The target is a bacterial repeat domain-containing protein from an unclassified Mesotoga, possibly a single domain of it, with the sequence: MILRIVSDKELIVSPKVSINNQALNIPLDYVAERDQTLVVEIDELQEFDYRKPIGDDVRVSFIEWDDGETSPYREILMEHSLKLTARFSVTYYLNIATSARYEQEIPGEGWRDEGATVVVTAPKIEGYTFRDWDLNETYGIVCGEVIVVKMDCPVNLVANYTHDCP

The starting design is a minibinder of 65 residues: SLSEEELYLLAFERQKELSPGGSTPELVEIMAQVFRENGYDAKVEYDPNGIPELYDVRKDDLENQ

In silico complex, binder last:
Amino acid sequence: MILRIVSDKELIVSPKVSINNQALNIPLDYVAERDQTLVVEIDELQEFDYRKPIGDDVRVSFIEWDDGETSPYREILMEHSLKLTARFSVTYYLNIATSARYEQEIPGEGWRDEGATVVVTAPKIEGYTFRDWDLNETYGIVCGEVIVVKMDCPVNLVANYTHDCP
Amino acid sequence: SLSEEELYLLAFERQKELSPGGSTPELVEIMAQVFRENGYDAKVEYDPNGIPELYDVRKDDLENQ
């Protein structure tokens, strides 16, 4: 008997599910004996460090199984092979740094839903003039101080400045 | 047909004409309108801090589902 577990969409990370206390990556095929009971458990929230070394920058949240079950915990009697699809929601971290000292929060920084388009305006910093954006392998549309990014992955932006020397 | 990049640029120009120096939320709402005019189903959602997020789906893609 085979229990197949897949995600509802392509993910840039591999969320885990536990089957009889064995942690496995989705997607998977689990071989079970006839009439074996499988204890299936998935964490409601999983975090991943996708763009090292900054730390966790992907969140994957379990919503429901495709058969309508919303519990992250299931006991399944394997009388036949079956396929379960886990539905997830995903967020990515938008990190924004400045090359000049700036200790305030920058509007837009934080966890952003997958697929969102976010617009960031470089902050005005006393004694400095904005120079350019460094996208650090992220694709974005730049118009002066303004950058437009689509949250298809974690995003790391640097606003660069030139010191106004008299 | 216009690319997404061209649509963003149109939105920047539209803001400069309608509301020079306008806010980021205003710009994102203009982007949504530009996308809707160009065959997208576009929506703006705001986070608890008032940060706008634009979601766009080409209408052709919706019909193929």

All structures and binding outcomes described here are predicted by computer, and none comes from an experiment.

The site lies mainly on the target's β-strands. Target residues V119, I141, C143, V146 and V148 form a nonpolar patch, which the binder covers with E5, Y8 and F12 from helix 1 and T24, V28 and M31 from helix 2. Binder E4 adds a salt bridge to target K150. The binder's strand 2 runs along a more polar stretch of the target, from R112 to T117, and D47 on its strand 1 pairs with target R112.

Each round makes one edit to the baseline, the best design so far.

## Round 1: L54→N

The edit L54→N, in the binder's strand 2, scores far below the baseline. L54 makes a backbone-to-backbone hydrogen bond with target T117 and rests against the same residue. With asparagine, the binder cannot be placed reliably on the target. Asparagine is polar and a poor strand former, so it may weaken both the packing and the backbone pairing.

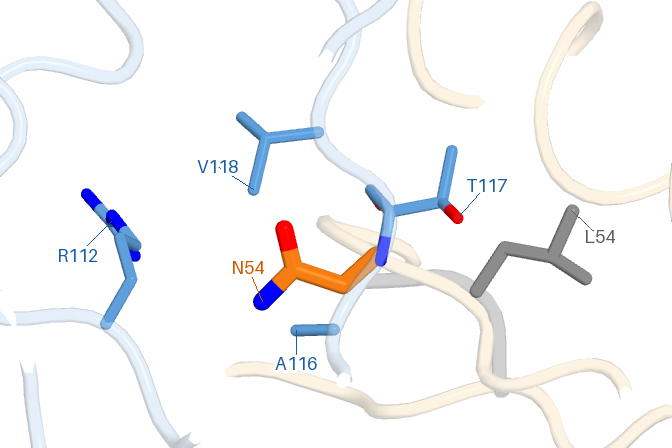
L54→N overlaid on the earlier pose, with the old side chain gray, the new one orange, and target R112, A116, T117 and V118 blue. Each close-up shows one of several predicted models, with close polar atoms joined by dashes; the text follows the consensus of the predictions, so the two can differ.

## Round 2: L54→Y

At the same position, L54→Y also scores far below the baseline. Leucine's contacts with target T117 again give way to an uncertain placement. Tyrosine is comfortable in strands, so strand preference cannot explain both results; its ring may simply be too bulky here.

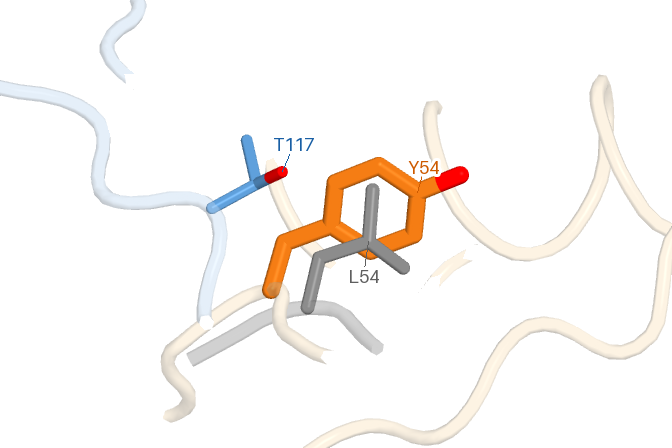
L54→Y overlaid on the earlier pose, beside target T117.

## Round 3: D47→Y

With D47→Y in strand 1, the design scores far below the baseline. Aspartate forms a salt bridge with target R112, which a neutral tyrosine cannot do, and the variant has no dependable bound arrangement. The charge pair probably helps locate the binder, although the added bulk could also be responsible.

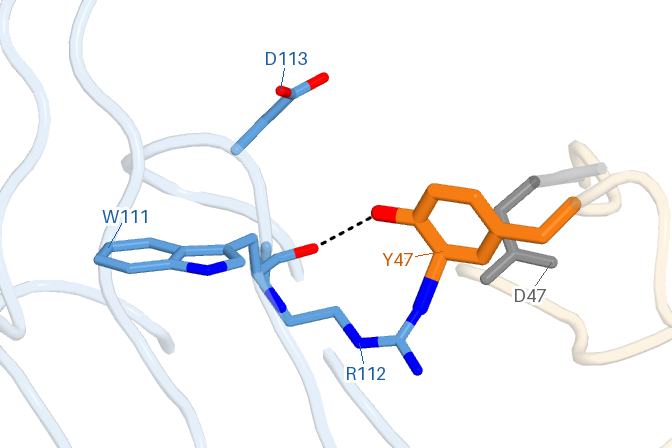
D47→Y with target W111, R112 and D113.

## Round 4: Y8→M

The helix 1 edit Y8→M scores far below the baseline. Tyrosine lies against target T117, I141 and V148 and hydrogen-bonds to T117. Methionine still meets I141 and V148 but no longer reaches T117. That is the visible difference, though it need not be the cause: a flexible chain may also seat the helix less firmly than a rigid side chain.

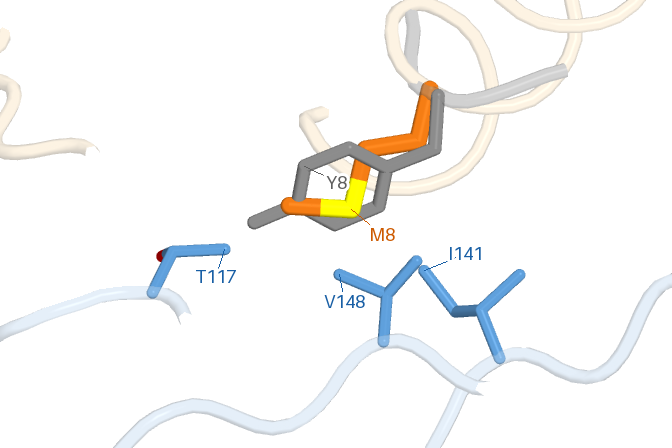
Y8→M among target T117, I141 and V148.

## Round 5: L54→Q

Back in strand 2, L54→Q scores far below the baseline. Glutamine is fairly close to leucine in size, yet the pairing with target T117 is replaced by no clear docking position. Taken with asparagine and tyrosine, this suggests that the position needs both nonpolar character and moderate size.

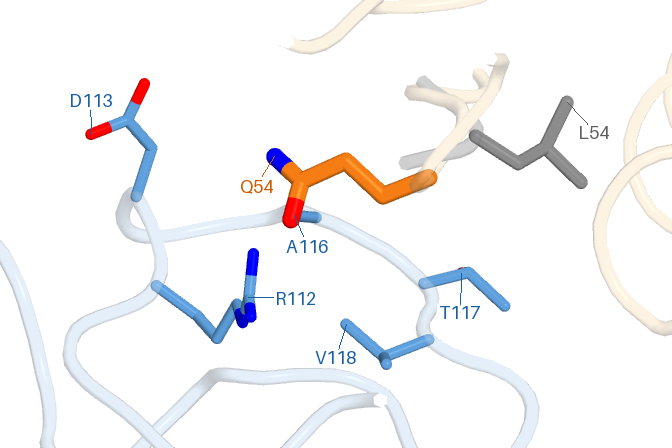
L54→Q overlaid on the earlier pose, near target R112, D113, A116, T117 and V118.

## Round 6: Q33→E

Q33→E, in helix 2, scores about level with the baseline. Neither glutamine nor glutamate makes a lasting contact with the target, so the new negative charge has no evident partner there. The starting design remains the baseline.

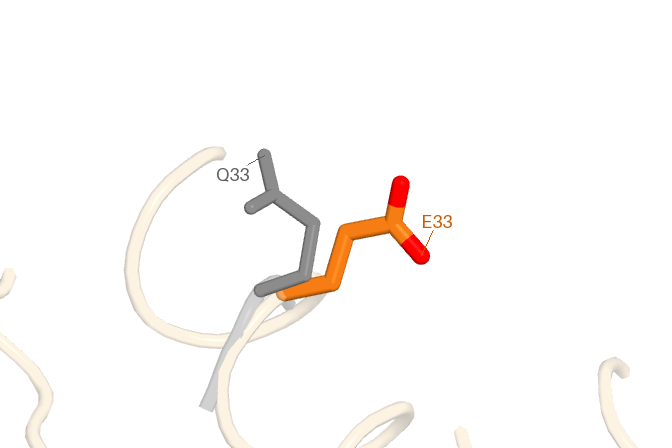
Q33→E, with no target residue close enough to draw.

## Round 7: E53→L

In strand 2, E53→L scores above the baseline. Glutamate forms a salt bridge with target R112 and touches A116, but it also sits near the negative charge of target D113. Leucine instead packs against R112, whose long side chain offers nonpolar surface as well as charge.

Relief of the repulsion, together with this packing, plausibly outweighs the lost salt bridge. The gain comes even though binder Y8, I51 and Y55 lose their packing with target I141, R112 and G115, respectively. E53→L is carried forward.

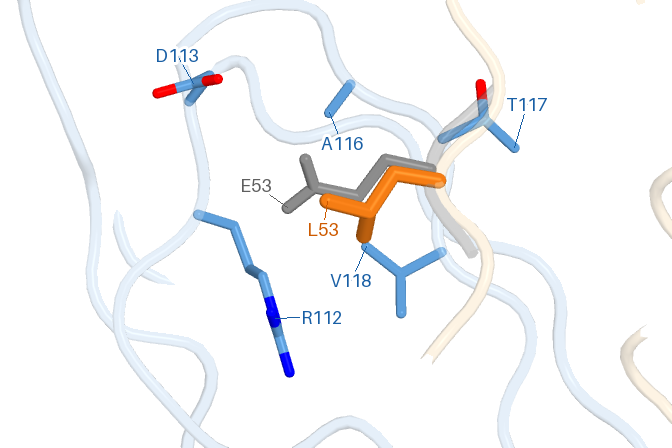
E53→L beside target R112, D113, A116, T117 and V118.

## Round 8: L9→R

L9→R, in helix 1, scores about the same as the new baseline. Leucine leans on target I141, whereas arginine only grazes it. This contact appears to contribute little, and the edit is not kept.

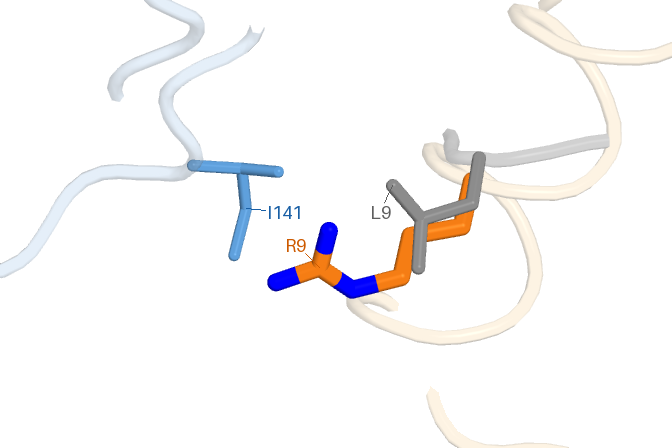
L9→R next to target I141.

## Round 9: D41→Y

The strand 1 edit D41→Y scores below the baseline. Neither residue touches the target consistently, but the interface shifts elsewhere. Binder E4 loses its salt bridge to target K150, Y8 trades its hydrogen bond and packing at target T117 for contact with I141, and binder L53 picks up target V118. The effect seems indirect, and the contacts do not show how it is transmitted.

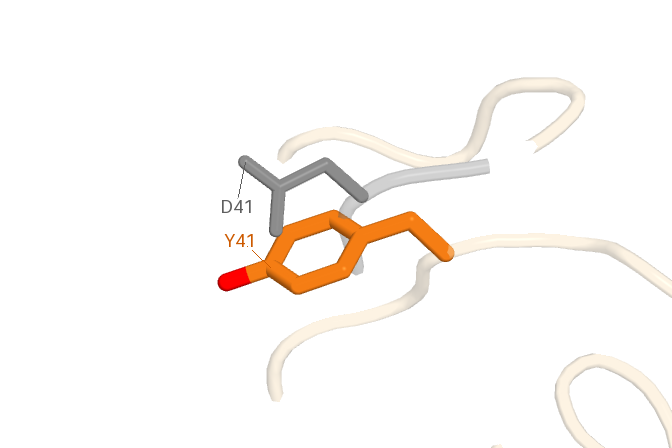
D41→Y, with no target residue within drawing distance.

## Round 10: T24→I

With T24→I in helix 2, the design scores above the baseline. Threonine rests on target V119 and hydrogen-bonds to T121. Isoleucine gives up that bond, keeps V119 and also reaches target V146. It is β-branched like threonine but larger and wholly nonpolar, which probably suits these valines better. T24→I joins E53→L in the baseline.

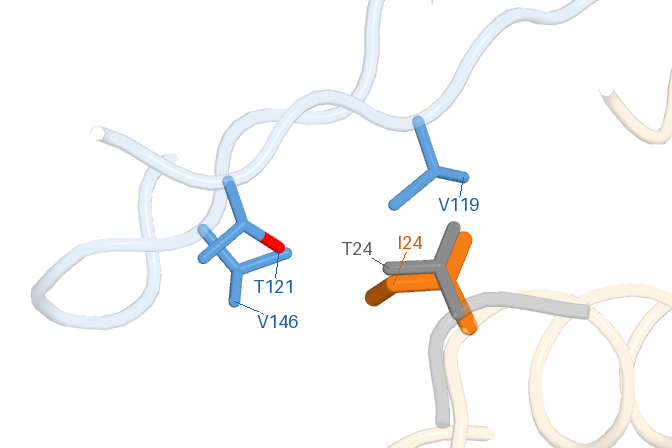
T24→I with target V119, T121 and V146.

## Round 11: Y8→I

Y8→I, in helix 1, scores roughly even with the baseline and is not adopted. Tyrosine's hydrogen bond and packing with target T117 disappear, while isoleucine retains V148 and adds I141. Elsewhere, binder I24 loses target V146, and binder Y55 loses a hydrogen bond to target D113 while gaining contact with G115.

Isoleucine thus touches the same residues as methionine in round 4, with a very different result. Its stiffer, branched shape may fit better, or the edits adopted since then may cushion the change. The bond from binder Y8 to target T117 is evidently dispensable in this setting.

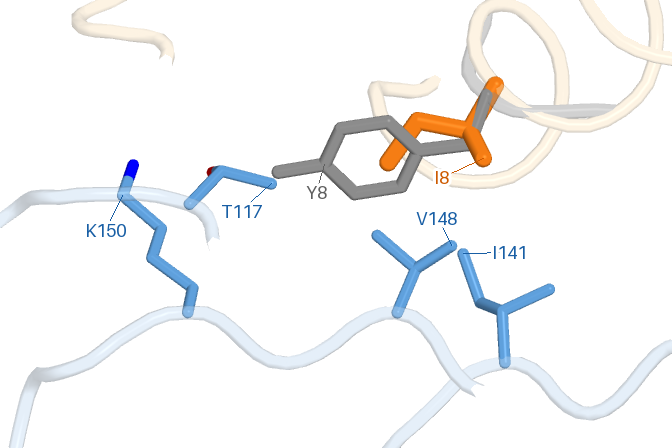
Y8→I among target T117, I141, V148 and K150.

## Round 12: D41→Y

Repeated with I24 in place, D41→Y again scores below the baseline. Position 41 still has no stable target contact with either side chain, and once more binder E4 parts from target K150 and binder Y8 from target T117. The recurrence supports an indirect effect, perhaps on how the binder's fold presents helix 1.

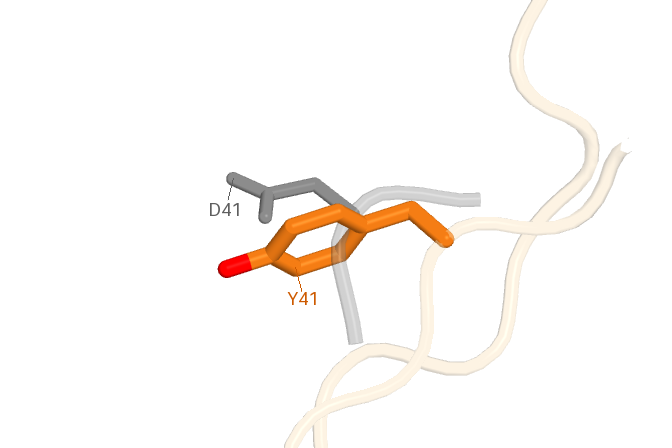
D41→Y, with no target residue near enough to show.

## Round 13: S19→N

The loop edit S19→N scores on a par with the baseline. This residue lies between the binder's helices, and neither serine nor asparagine holds a target contact. Exchanging small polar residues here appears to matter little, and serine stays.

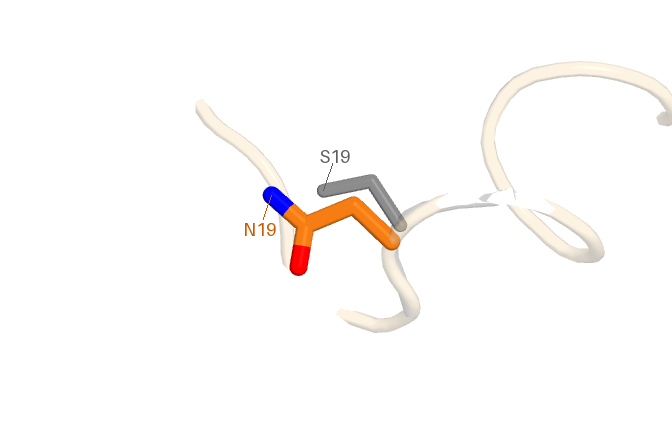
S19→N, with no target residue close enough to appear.

## Round 14: D56→T

D56→T, in strand 2, scores about level with the baseline. Aspartate has a salt bridge to target K150 in the current complex, and threonine merely brushes that lysine. The bridge may be worth little because water competes for exposed charges, or because binder E4 also pairs with K150. Aspartate is retained.

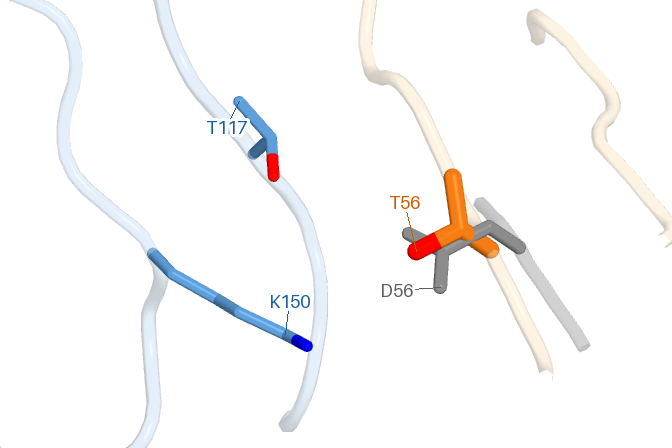
D56→T near target T117 and K150.

## Round 15: L9→R

Tried on the current baseline, L9→R again scores about the same. This time leucine's packing against target I141 is lost outright, since arginine finds no regular partner. That strengthens the inference that this helix 1 contact is peripheral. The baseline keeps leucine.

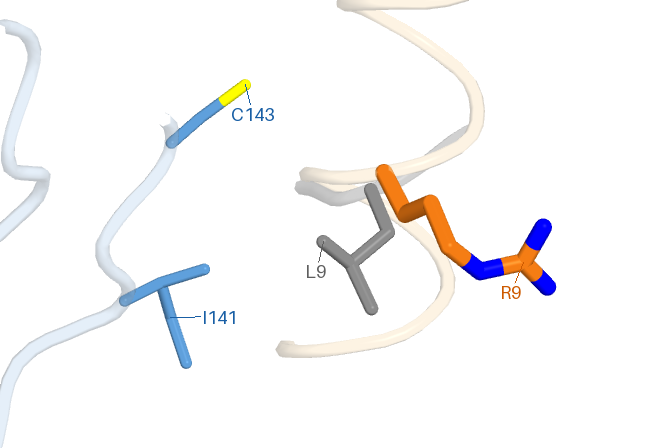
L9→R with target I141 and C143.

## Round 16: L10→A

One residue further along helix 1, L10→A scores close to the baseline and is set aside. Neither side chain engages the target steadily. Alanine suits helices well, so the shortening probably leaves the binding face intact.

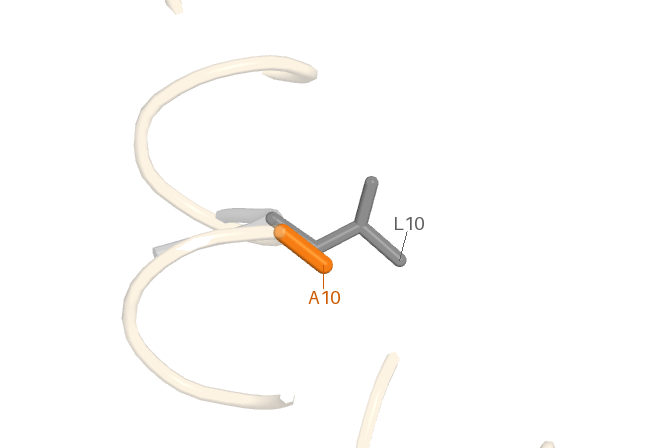
L10→A, with no target residue in drawing range.

## Round 17: Y55→E

The strand 2 edit Y55→E scores far below the baseline. Tyrosine hydrogen-bonds to target D113 and lies against D113 and A116, while glutamate keeps no persistent contact. The edit removes both a ring and a hydrogen-bond donor, and the new charge is probably repelled by D113.

Helix 1 is affected too, losing the salt bridge from E4 to target K150, the hydrogen bond from Y8 to target T117 and the packing of L9 on target I141. A new contact between binder I24 and target T121 does not compensate.

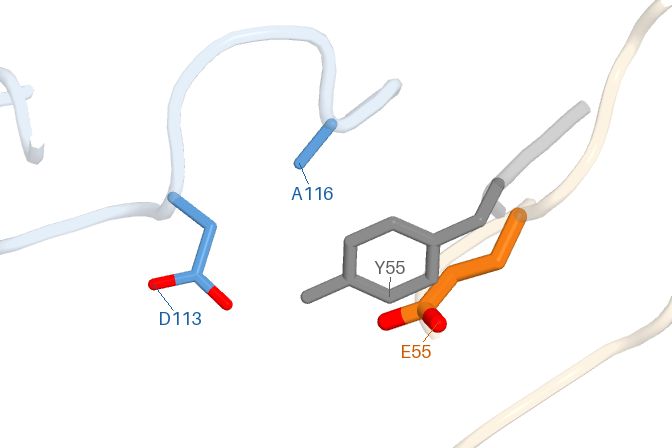
Y55→E beside target D113 and A116.

## Round 18: L53→A

With L53→A in strand 2, the design scores below the baseline. Leucine here packs against target R112 and V118, whereas alanine only skims A116 and T117. Binder I51 also gains target R112 and loses G108. Alanine, like leucine, carries no charge to repel target D113, so leucine's value probably lies partly in the space it fills.

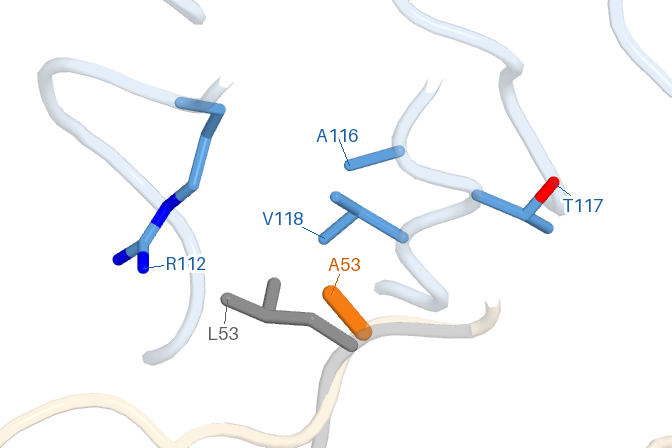
L53→A with target R112, A116, T117 and V118.

## What the target favors

The best design carries E53→L and T24→I, scores above the starting design, and has a confidently predicted interface.

Its sequence is: SLSEEELYLLAFERQKELSPGGSIPELVEIMAQVFRENGYDAKVEYDPNGIPLLYDVRKDDLENQ

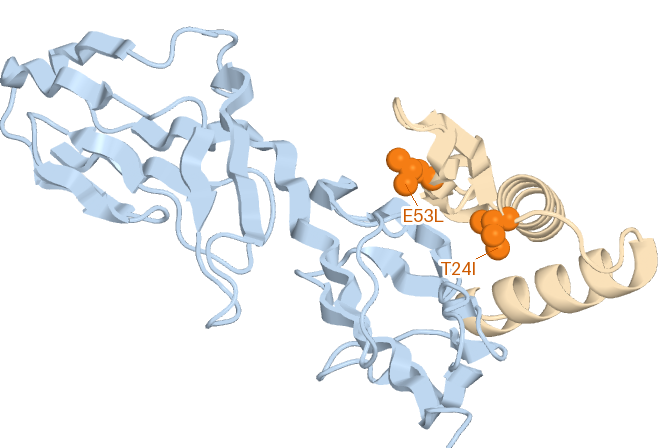
The whole final complex, with the target pale blue, the binder pale orange and the side chains from T24→I and E53→L as orange spheres.

The predictions favor a binder that pairs a strand with target T117 and covers the neighboring nonpolar patch. On the binder's strands, they favor leucine at 54 against target T117, aspartate at 47 opposite target R112, a sizable nonpolar residue such as leucine at 53, and tyrosine at 55 beside target D113.

On the helices, isoleucine is preferred to threonine at 24, over target V119 and V146. Position 8 accepts tyrosine or, with L53 and I24 present, isoleucine. Binder F12, V28 and M31 also cover the patch and E4 pairs with target K150, though no edit tests them directly. Binder positions 9, 10, 19, 33 and 56 tolerate the edits tried without benefiting.

The predictions disfavor glutamate at binder positions 53 and 55, near target D113, as well as alanine at 53 and an amide or tyrosine at 54. They also argue against tyrosine at 47, methionine at 8 in the starting design, and tyrosine at 41, even though that position lies outside the interface.